The target was a bacterial EndoU nuclease domain-containing protein from Aurantimicrobium, possibly a single domain of the full protein. Its binding site spanned a helical face and the neighbouring strands and loops, and the binder was an antibody Fv. All structures and outcomes here were computed predictions, and none was measured in an assay.

Target sequence: MWEGEVDPTKGGHRFGLGREGKTEFPQDWDLAMVEQAIHAVLEHPQSIRVRGSELSCLRVVREVMVKVILRSNAQGLFIHSVYPVCGEGVVTNFYGKAVSVPLDLSKLEF

Starting binder: VH: DVQLQESGPSLVKPSQTLSLTCSVTGDSVTSRAWSWIRKFPGNRLEYMGYVRTDGSAVYNPSLKSRISITRDTSKNQYYLDLNSVTTEDTATYYCANFNLTYWGQGTLVTVSA VL: DIVLTQSPATLSVTPGNSVSLSCRASQSVVSNLHWYQQKSHESPRLLIKYASYLESGIPSRFRGRGRGTRFRLSINSVETEDFGMYFCQQDFDFPYTFGGGTKLEIK

Structure prediction before any mutation:
């Protein structure tokens, strides 16, 4: 997980944090990689869903399916959260143990 | 500190299988994805494929069904097998991590009758 | 496949002068474009990641810029150790691909 941008409640996806129930980006993804993945998802999404004021975008970047959630407020669109859905080196935390979440392309469909 | 070292024959005859080994130290072969790249005479580089942490592999379509990338977790090694080689497969072969930040020294393989 | 076209193929320069190398992608790779140096008898060495981020240990005379389909690598005040091959590489879509290279040689 990279450092949260503008929503600290959505941080915690950085590898090694151990936050229960959250996926973590691969260990070798630094903040630059996460930042560039966000740009790739937003500029070339493979799937988009709009629900009210929420825009969800998905794209596979370097074997990791990355989700970016945008919301709108009076100032415009902002990134609400960014996290890996699944992929190479992606783990989720279950009762204190990291569990692999392999790439599953069927999850590109909302 | 991660280190990679290629090993295997330097000369292979046409129609045979080119088989190379990459020995990994400083990391587990199961902890990340690992790649094979080759450089042809004339300085053209080709990304051949990689093996994932779960042992499955992804191959460049240009190599069709000729390529196999496998691993042996007990030896901390991963392998390249390239079937039915021709002189056009003459190249320096490199192993590297998936993100291409760590590279082996490279091994020249010549395919010649 | 995403084709990366590097130009010029060869660039002759006197040490102390500055140079700029081009890489053009056949379709947008956003910023998933990286630069490698390879000297004779050595493995490729990462210089610039994500178009513009200098890799740790690389001299600050190297600078990358670009986005989308057009990228440049600049070397301010070329030093004798800089001569060799330069490759761009994209990892936006598989198969990942390399440019054909630019040879930087002494004039």
């Amino acid at each position: 997980m990279w450092e949260g941008e503008v929503d600290p409640t959505k941080g915690g996806h950085r590898f090694g944090l151990g936050r229960e129930g959250k996926t973590e980006f691969p260990q070798d993804w630094d903040l630059a990689m996460v930042e560039q993945a966000i740009h790739a998802v937003l500029e070339h999404p493979q799937s988009i869903r709009v629900r009210g004021s929420e825009l969800s975008c998905l794209r596979v970047v370097r074997e990791v399916m990355v989700k970016v959630i945008l919301r709108s407020n009076a100032q415009g669109l902002f990134i609400h959260s960014v996290y890996p859905v699944c992929g190479e080196g992606v783990v989720t935390n279950f009762y204190g143990k990291a569990v692999s979440v392999p790439l599953d392309l069927s999850k590109l469909e909302f | 500190d991660v280190q990679l070292q290629e090993s295997g024959p330097s000369l292979v005859k046409p129609s045979q299988t080119l088989s190379l080994t990459c020995s990994v130290t400083g990391d587990s072969v199961t902890s990340r994805a690992w790649s094979w790249i080759r450089k042809f005479p004339g300085n053209r580089l080709e990304y051949m494929g990689y093996v994932r942490t779960d042992g499955s592999a992804v191959y460049n379509p240009s190599l069709k069904s000729r390529i196999s990338i496998t691993r042996d977790t007990s030896k901390n090694q991963y392998y390249l097998d390239l079937n039915s080689v021709t002189t056009e497969d003459t190249a320096t072969y490199y192993c590297a991590n998936f993100n291409l930040t760590y590279w082996g020294q490279g091994t020249l393989v010549t395919v010649s009758a | 496949d995403i084709v990366l076209t590097q130009s010029p193929a060869t660039l002759s320069v006197t040490p102390g002068n500055s140079v700029s190398l081009s890489c053009r992608a056949s379709q947008s790779v956003v910023s998933n474009l990286h630069w490698y140096q390879q000297k004779s008898h050595e493995s490729p060495r990462l210089l610039i990641k994500y178009a513009s981020y200098l890799e740790s240990g690389i001299p600050s005379r190297f600078r990358g810029r670009g986005r989308g389909t057009r990228f440049r690598l600049s070397i301010n005040s070329v030093e004798t150790e800089d001569f060799g091959m330069y490759f761009c590489q994209q990892d936006f879509d598989f198969p990942y691909t390399f440019g054909g290279g630019t040879k930087l040689e002494i004039k």

Numbering runs sequentially along each chain and follows no antibody scheme. Binder residues carry HC (heavy chain) or LC (light chain), and residues without a prefix belong to the target.

In the starting design, the light chain lay along the helical stretch from A32 to E43, while HC CDR-H2 met the loop residues E63 and E88. Both chains reached R62, which formed a salt bridge with LC D91. Each new design was built on and compared with the working design, the best one so far.

The first swap, LC N32F in CDR-L1, likely favored complex formation by a large margin. The asparagine had only grazed Q36, V61 and R62, whereas phenylalanine packed against all of them and reached M33 and A40. The ring probably filled a partly nonpolar space between helix and strand, outweighing the loss of LC V30's packing on H39. This became the working design.

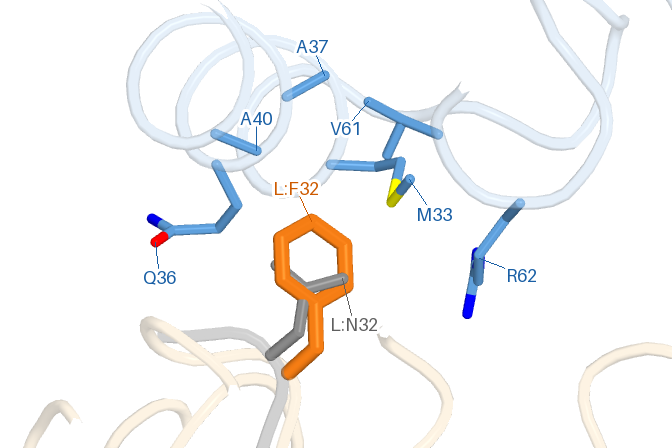
LC N32F is shown with M33, Q36, A37, A40, V61 and R62, with the old side chain in gray, the new one in orange and target residues in blue. Throughout, dashed lines are the polar contacts of just the one model drawn; the description keeps to bonds found in a majority of the models.

With HC R52Y in CDR-H2, the binder was predicted to bind far less strongly. Arginine had formed a salt bridge with E63 and packed on E88, but with tyrosine the complex could not be placed reliably. A neutral ring was presumably a poor substitute for a long, positive side chain between acidic residues. The swap was dropped.

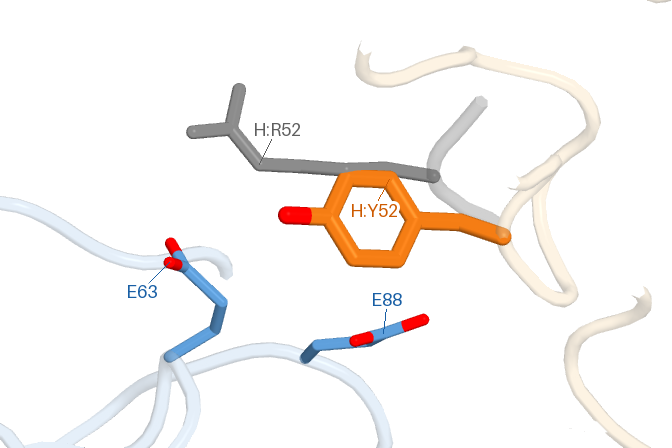
HC R52Y is shown with E63 and E88.

The variant combining HC F98Y in CDR-H3 with LC S28N and LC V30H in CDR-L1 showed much poorer predicted binding. HC Y98 only brushed R62 and E63, where phenylalanine had packed, and LC N28 stayed as marginal to H44 as serine had been. LC H30 gained a hydrogen bond to E43 and packing on E43 and H44, while LC F32 lost A40 and LC F92 lost H44. These mixed changes did not single out a cause, and none of the swaps was kept.

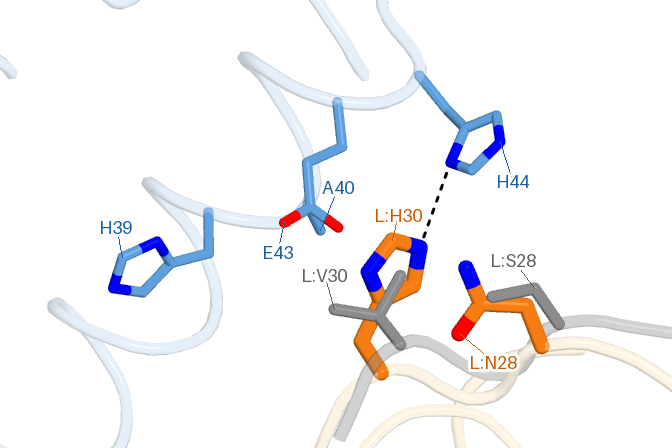
LC V30H and LC S28N are shown with H39, A40, E43 and H44.

HC F98S alone was expected to leave binding about as it was. Serine gave up the ring's packing on R62 and E63, and HC N99 traded its earlier hydrogen bonds for one to the D28 backbone. A new salt bridge from HC R32 to D28 may have compensated. The ring thus seemed dispensable, although the working design retained it.

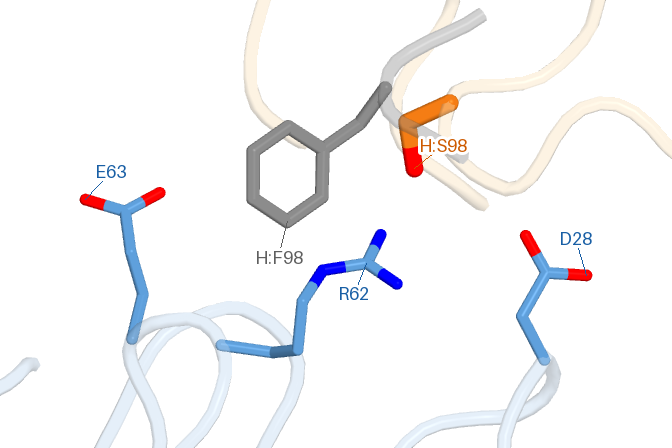
HC F98S is shown with D28, R62 and E63.

LC S31R, in CDR-L1, likely left complex formation essentially unaffected. Arginine hydrogen-bonded to Q36 as serine had and added some packing there. It found no acidic partner, which may explain why the charge brought no clear benefit. The swap was not carried forward.

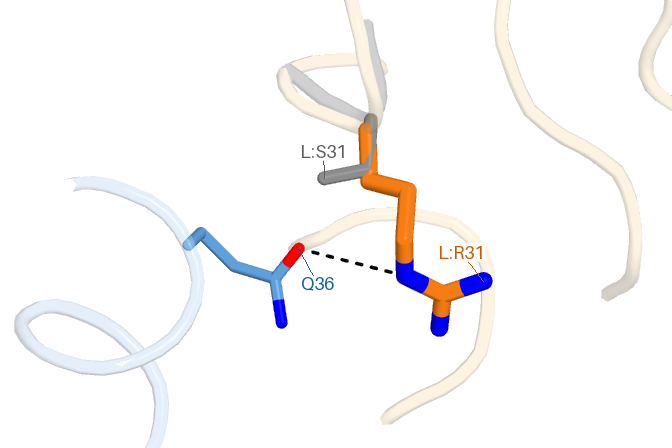
LC S31R is shown with Q36.

Given HC Y50N, HC R52K and HC F98Q together, the binder was predicted to bind less strongly. HC N50 lost the tyrosine's hydrogen bond and packing with E63. HC K52 still packed on E88 but, despite its charge, made no salt bridge to E63, and HC Q98 made only glancing contacts. Letting go of E63 was a plausible cause, though no single swap could be blamed. The working design stood.

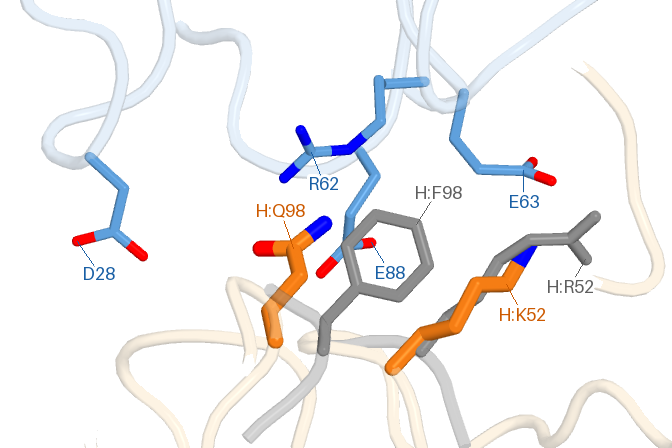
HC R52K and HC F98Q are shown with D28, R62, E63 and E88.

The LC S31T variant showed roughly unchanged predicted binding. Threonine preserved the hydrogen bond to Q36, as its similar hydroxyl would suggest. Elsewhere, LC Y53 gained a hydrogen bond to Q36 and HC F98 lost its packing on R62. The position appeared tolerant, and serine stayed.

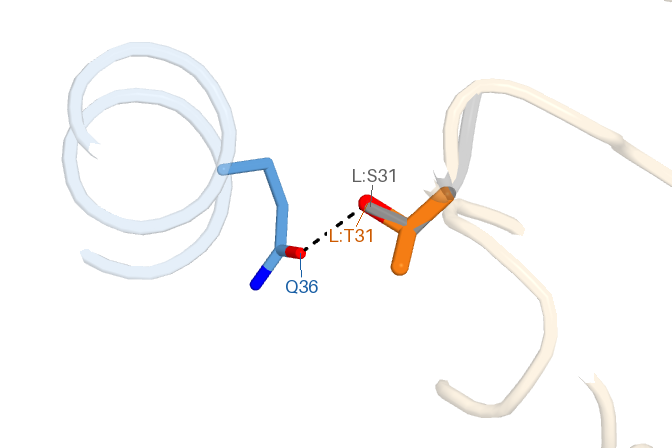
LC S31T is shown with Q36.

HC D54L, in CDR-H2, was expected to improve binding. Aspartate had scarcely reached P102, while leucine packed on both S100 and P102. HC F98 also gained a backbone hydrogen bond to R62, although LC F32 lost contact with M33 and A40. The benefit could have come from the new packing or from removing a negative charge from the loop that faced E88. The swap joined the working design.

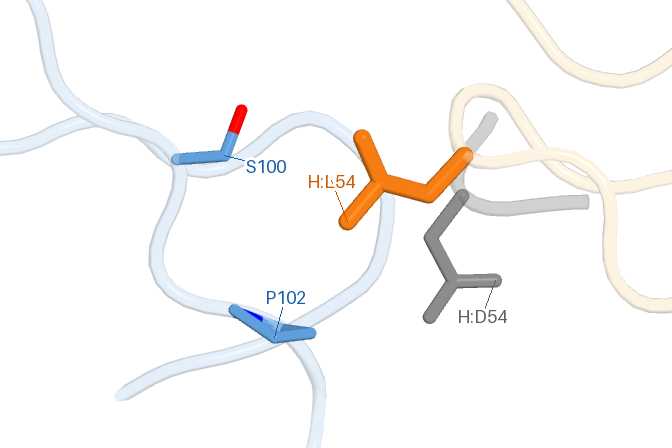
HC D54L is shown with S100 and P102.

Together, HC F98V and HC N99H in CDR-H3 and LC S31G likely favored complex formation. Histidine kept the asparagine's hydrogen bonds to D28 and R62 and added packing on D28 and M33. Valine gave up the phenylalanine's hold on R62 and E63, and glycine bonded to Q36 through its backbone. Nearby, LC F32 regained M33 and HC R52 packed on E63, while HC L54 slipped off P102. Histidine's ability to both bond and pack offered an explanation, but it was never tested alone. All three swaps entered the working design.

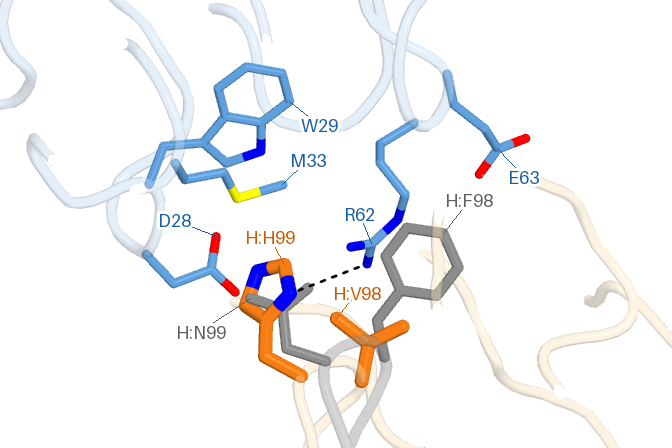
HC N99H and HC F98V are shown with D28, W29, M33, R62 and E63.

With HC R52T, the binder was predicted to bind far less strongly. Threonine still packed on E88 but lost both the salt bridge and the packing with E63. HC H99 also let go of D28 and M33. As with tyrosine and lysine, the replacement apparently could not reproduce arginine's pairing with E63, so arginine stayed.

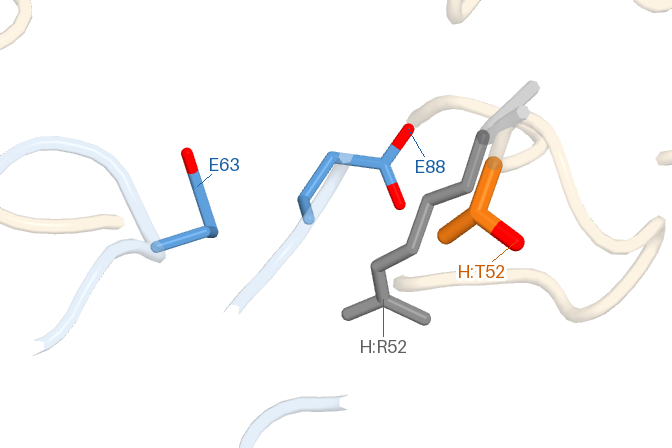
HC R52T is shown with E63 and E88.

The variant carrying LC V30I with the CDR-L2 swaps LC Y50W and LC Y53V showed much poorer predicted binding. Isoleucine kept H39 and A40 and added H44, and tryptophan exchanged A32 for R62. Valine lost the tyrosine's packing on A32 and its hydrogen bond to E35, while HC H99 lost D28. Releasing the A32 and E35 end of the helix may have been costly, but the effects could not be separated. The set was discarded.

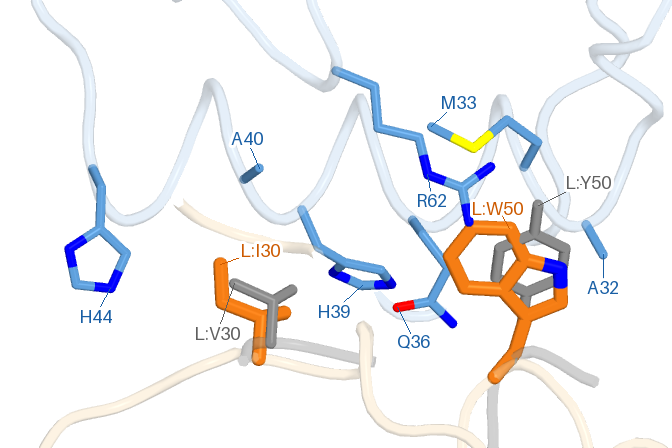
LC V30I and LC Y50W are shown with A32, M33, Q36, H39, A40, H44 and R62.

HC T53S, in CDR-H2, was expected to leave binding much as it was. Serine kept the backbone and side-chain hydrogen bonds to E88 and lost only the packing. This suggested that the hydrogen bonds mattered more than threonine's methyl group. The working design kept threonine.

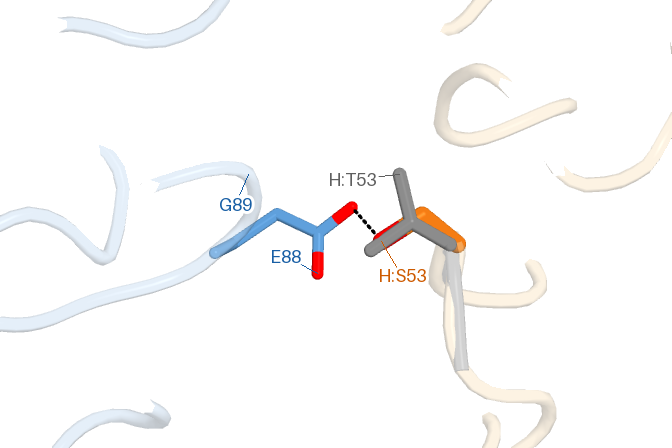
HC T53S is shown with E88 and G89.

Combining HC S31G in CDR-H1, HC R52H and LC D91N in CDR-L3 likely disfavored complex formation severely. No dependable binding geometry emerged, so new contacts could not be read. HC S31 had only skimmed Q27, but HC R52 and LC D91 had formed salt bridges with E63 and R62, respectively. Removing both charges was a reasonable explanation, although the share of LC D91N remained unknown. None of these swaps was adopted.

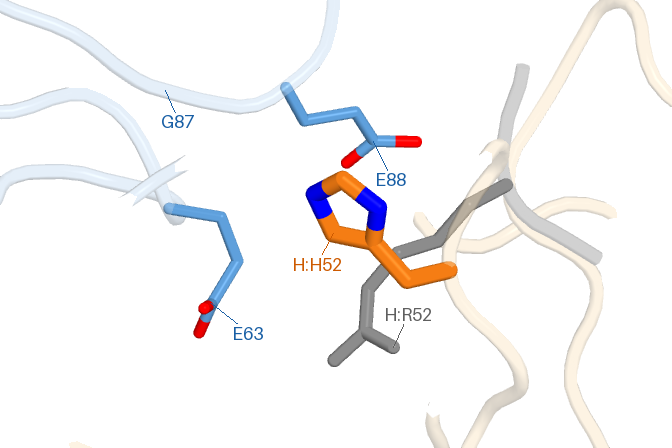
HC R52H is shown with E63, G87 and E88.

With LC F92Q in CDR-L3, the binder was predicted to bind far less strongly. Phenylalanine had packed on A40, whereas glutamine merely grazed R59. HC H99 again lost D28, and new links from HC S31 to Q27 and HC R32 to D28 did not make up the difference. A flexible, polar side chain probably covered this nonpolar spot poorly and let the interface shift. Phenylalanine was retained.

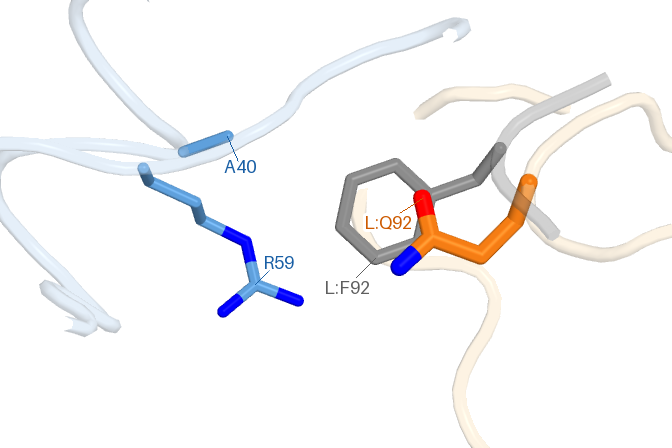
LC F92Q is shown with A40 and R59.

The HC L54T variant showed about the same predicted binding. Threonine lost leucine's packing on S100 and only brushed E88. That hinted that the earlier gain here owed more to removing aspartate than to leucine's packing. The working design kept leucine.

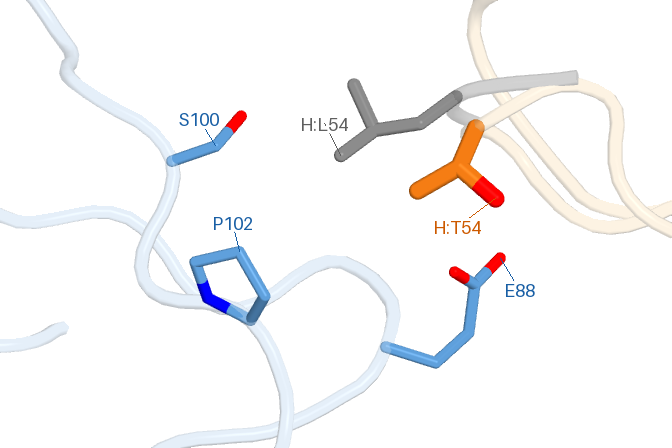
HC L54T is shown with E88, S100 and P102.

The best design overall carried HC D54L, HC F98V, HC N99H, LC S31G and LC N32F. It was predicted to bind far better than the starting design, and its interface was modelled with confidence.

Final binder: VH: DVQLQESGPSLVKPSQTLSLTCSVTGDSVTSRAWSWIRKFPGNRLEYMGYVRTLGSAVYNPSLKSRISITRDTSKNQYYLDLNSVTTEDTATYYCANVHLTYWGQGTLVTVSA VL: DIVLTQSPATLSVTPGNSVSLSCRASQSVVGFLHWYQQKSHESPRLLIKYASYLESGIPSRFRGRGRGTRFRLSINSVETEDFGMYFCQQDFDFPYTFGGGTKLEIK

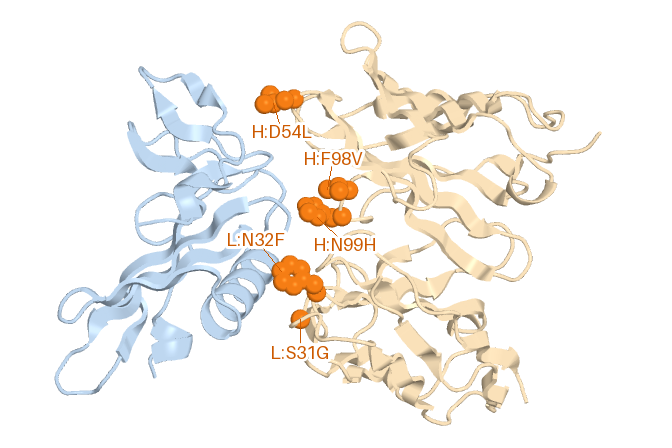
The whole final complex is shown with the target in pale blue, the binder in pale orange and the side chains that differ from the start as orange spheres.

For this target, the predictions favored aromatic cover on the helical face and complementary charge at the loops. The clearest preferences were phenylalanine at LC 32 against M33, Q36 and V61, phenylalanine at LC 92 against A40, and arginine at HC 52 paired with E63. HC 53 did equally well with either small hydroxyl side chain bonding to E88, and HC 54 appeared to prefer an uncharged residue.

With less certainty, because they changed only in combinations, the predictions supported HC H99 between D28 and R62, LC D91 opposite R62, HC Y50 at E63, and LC Y50 and LC Y53 along the helix. Salt bridges from LC K49 to D30 and LC R67 to E43 were present but untested. LC 31 accepted varied side chains that preserved a bond to Q36, and HC 98 did not need a ring. The predictions argued against replacing HC R52, putting a polar amide in place of either phenylalanine, or leaving an acid at HC 54.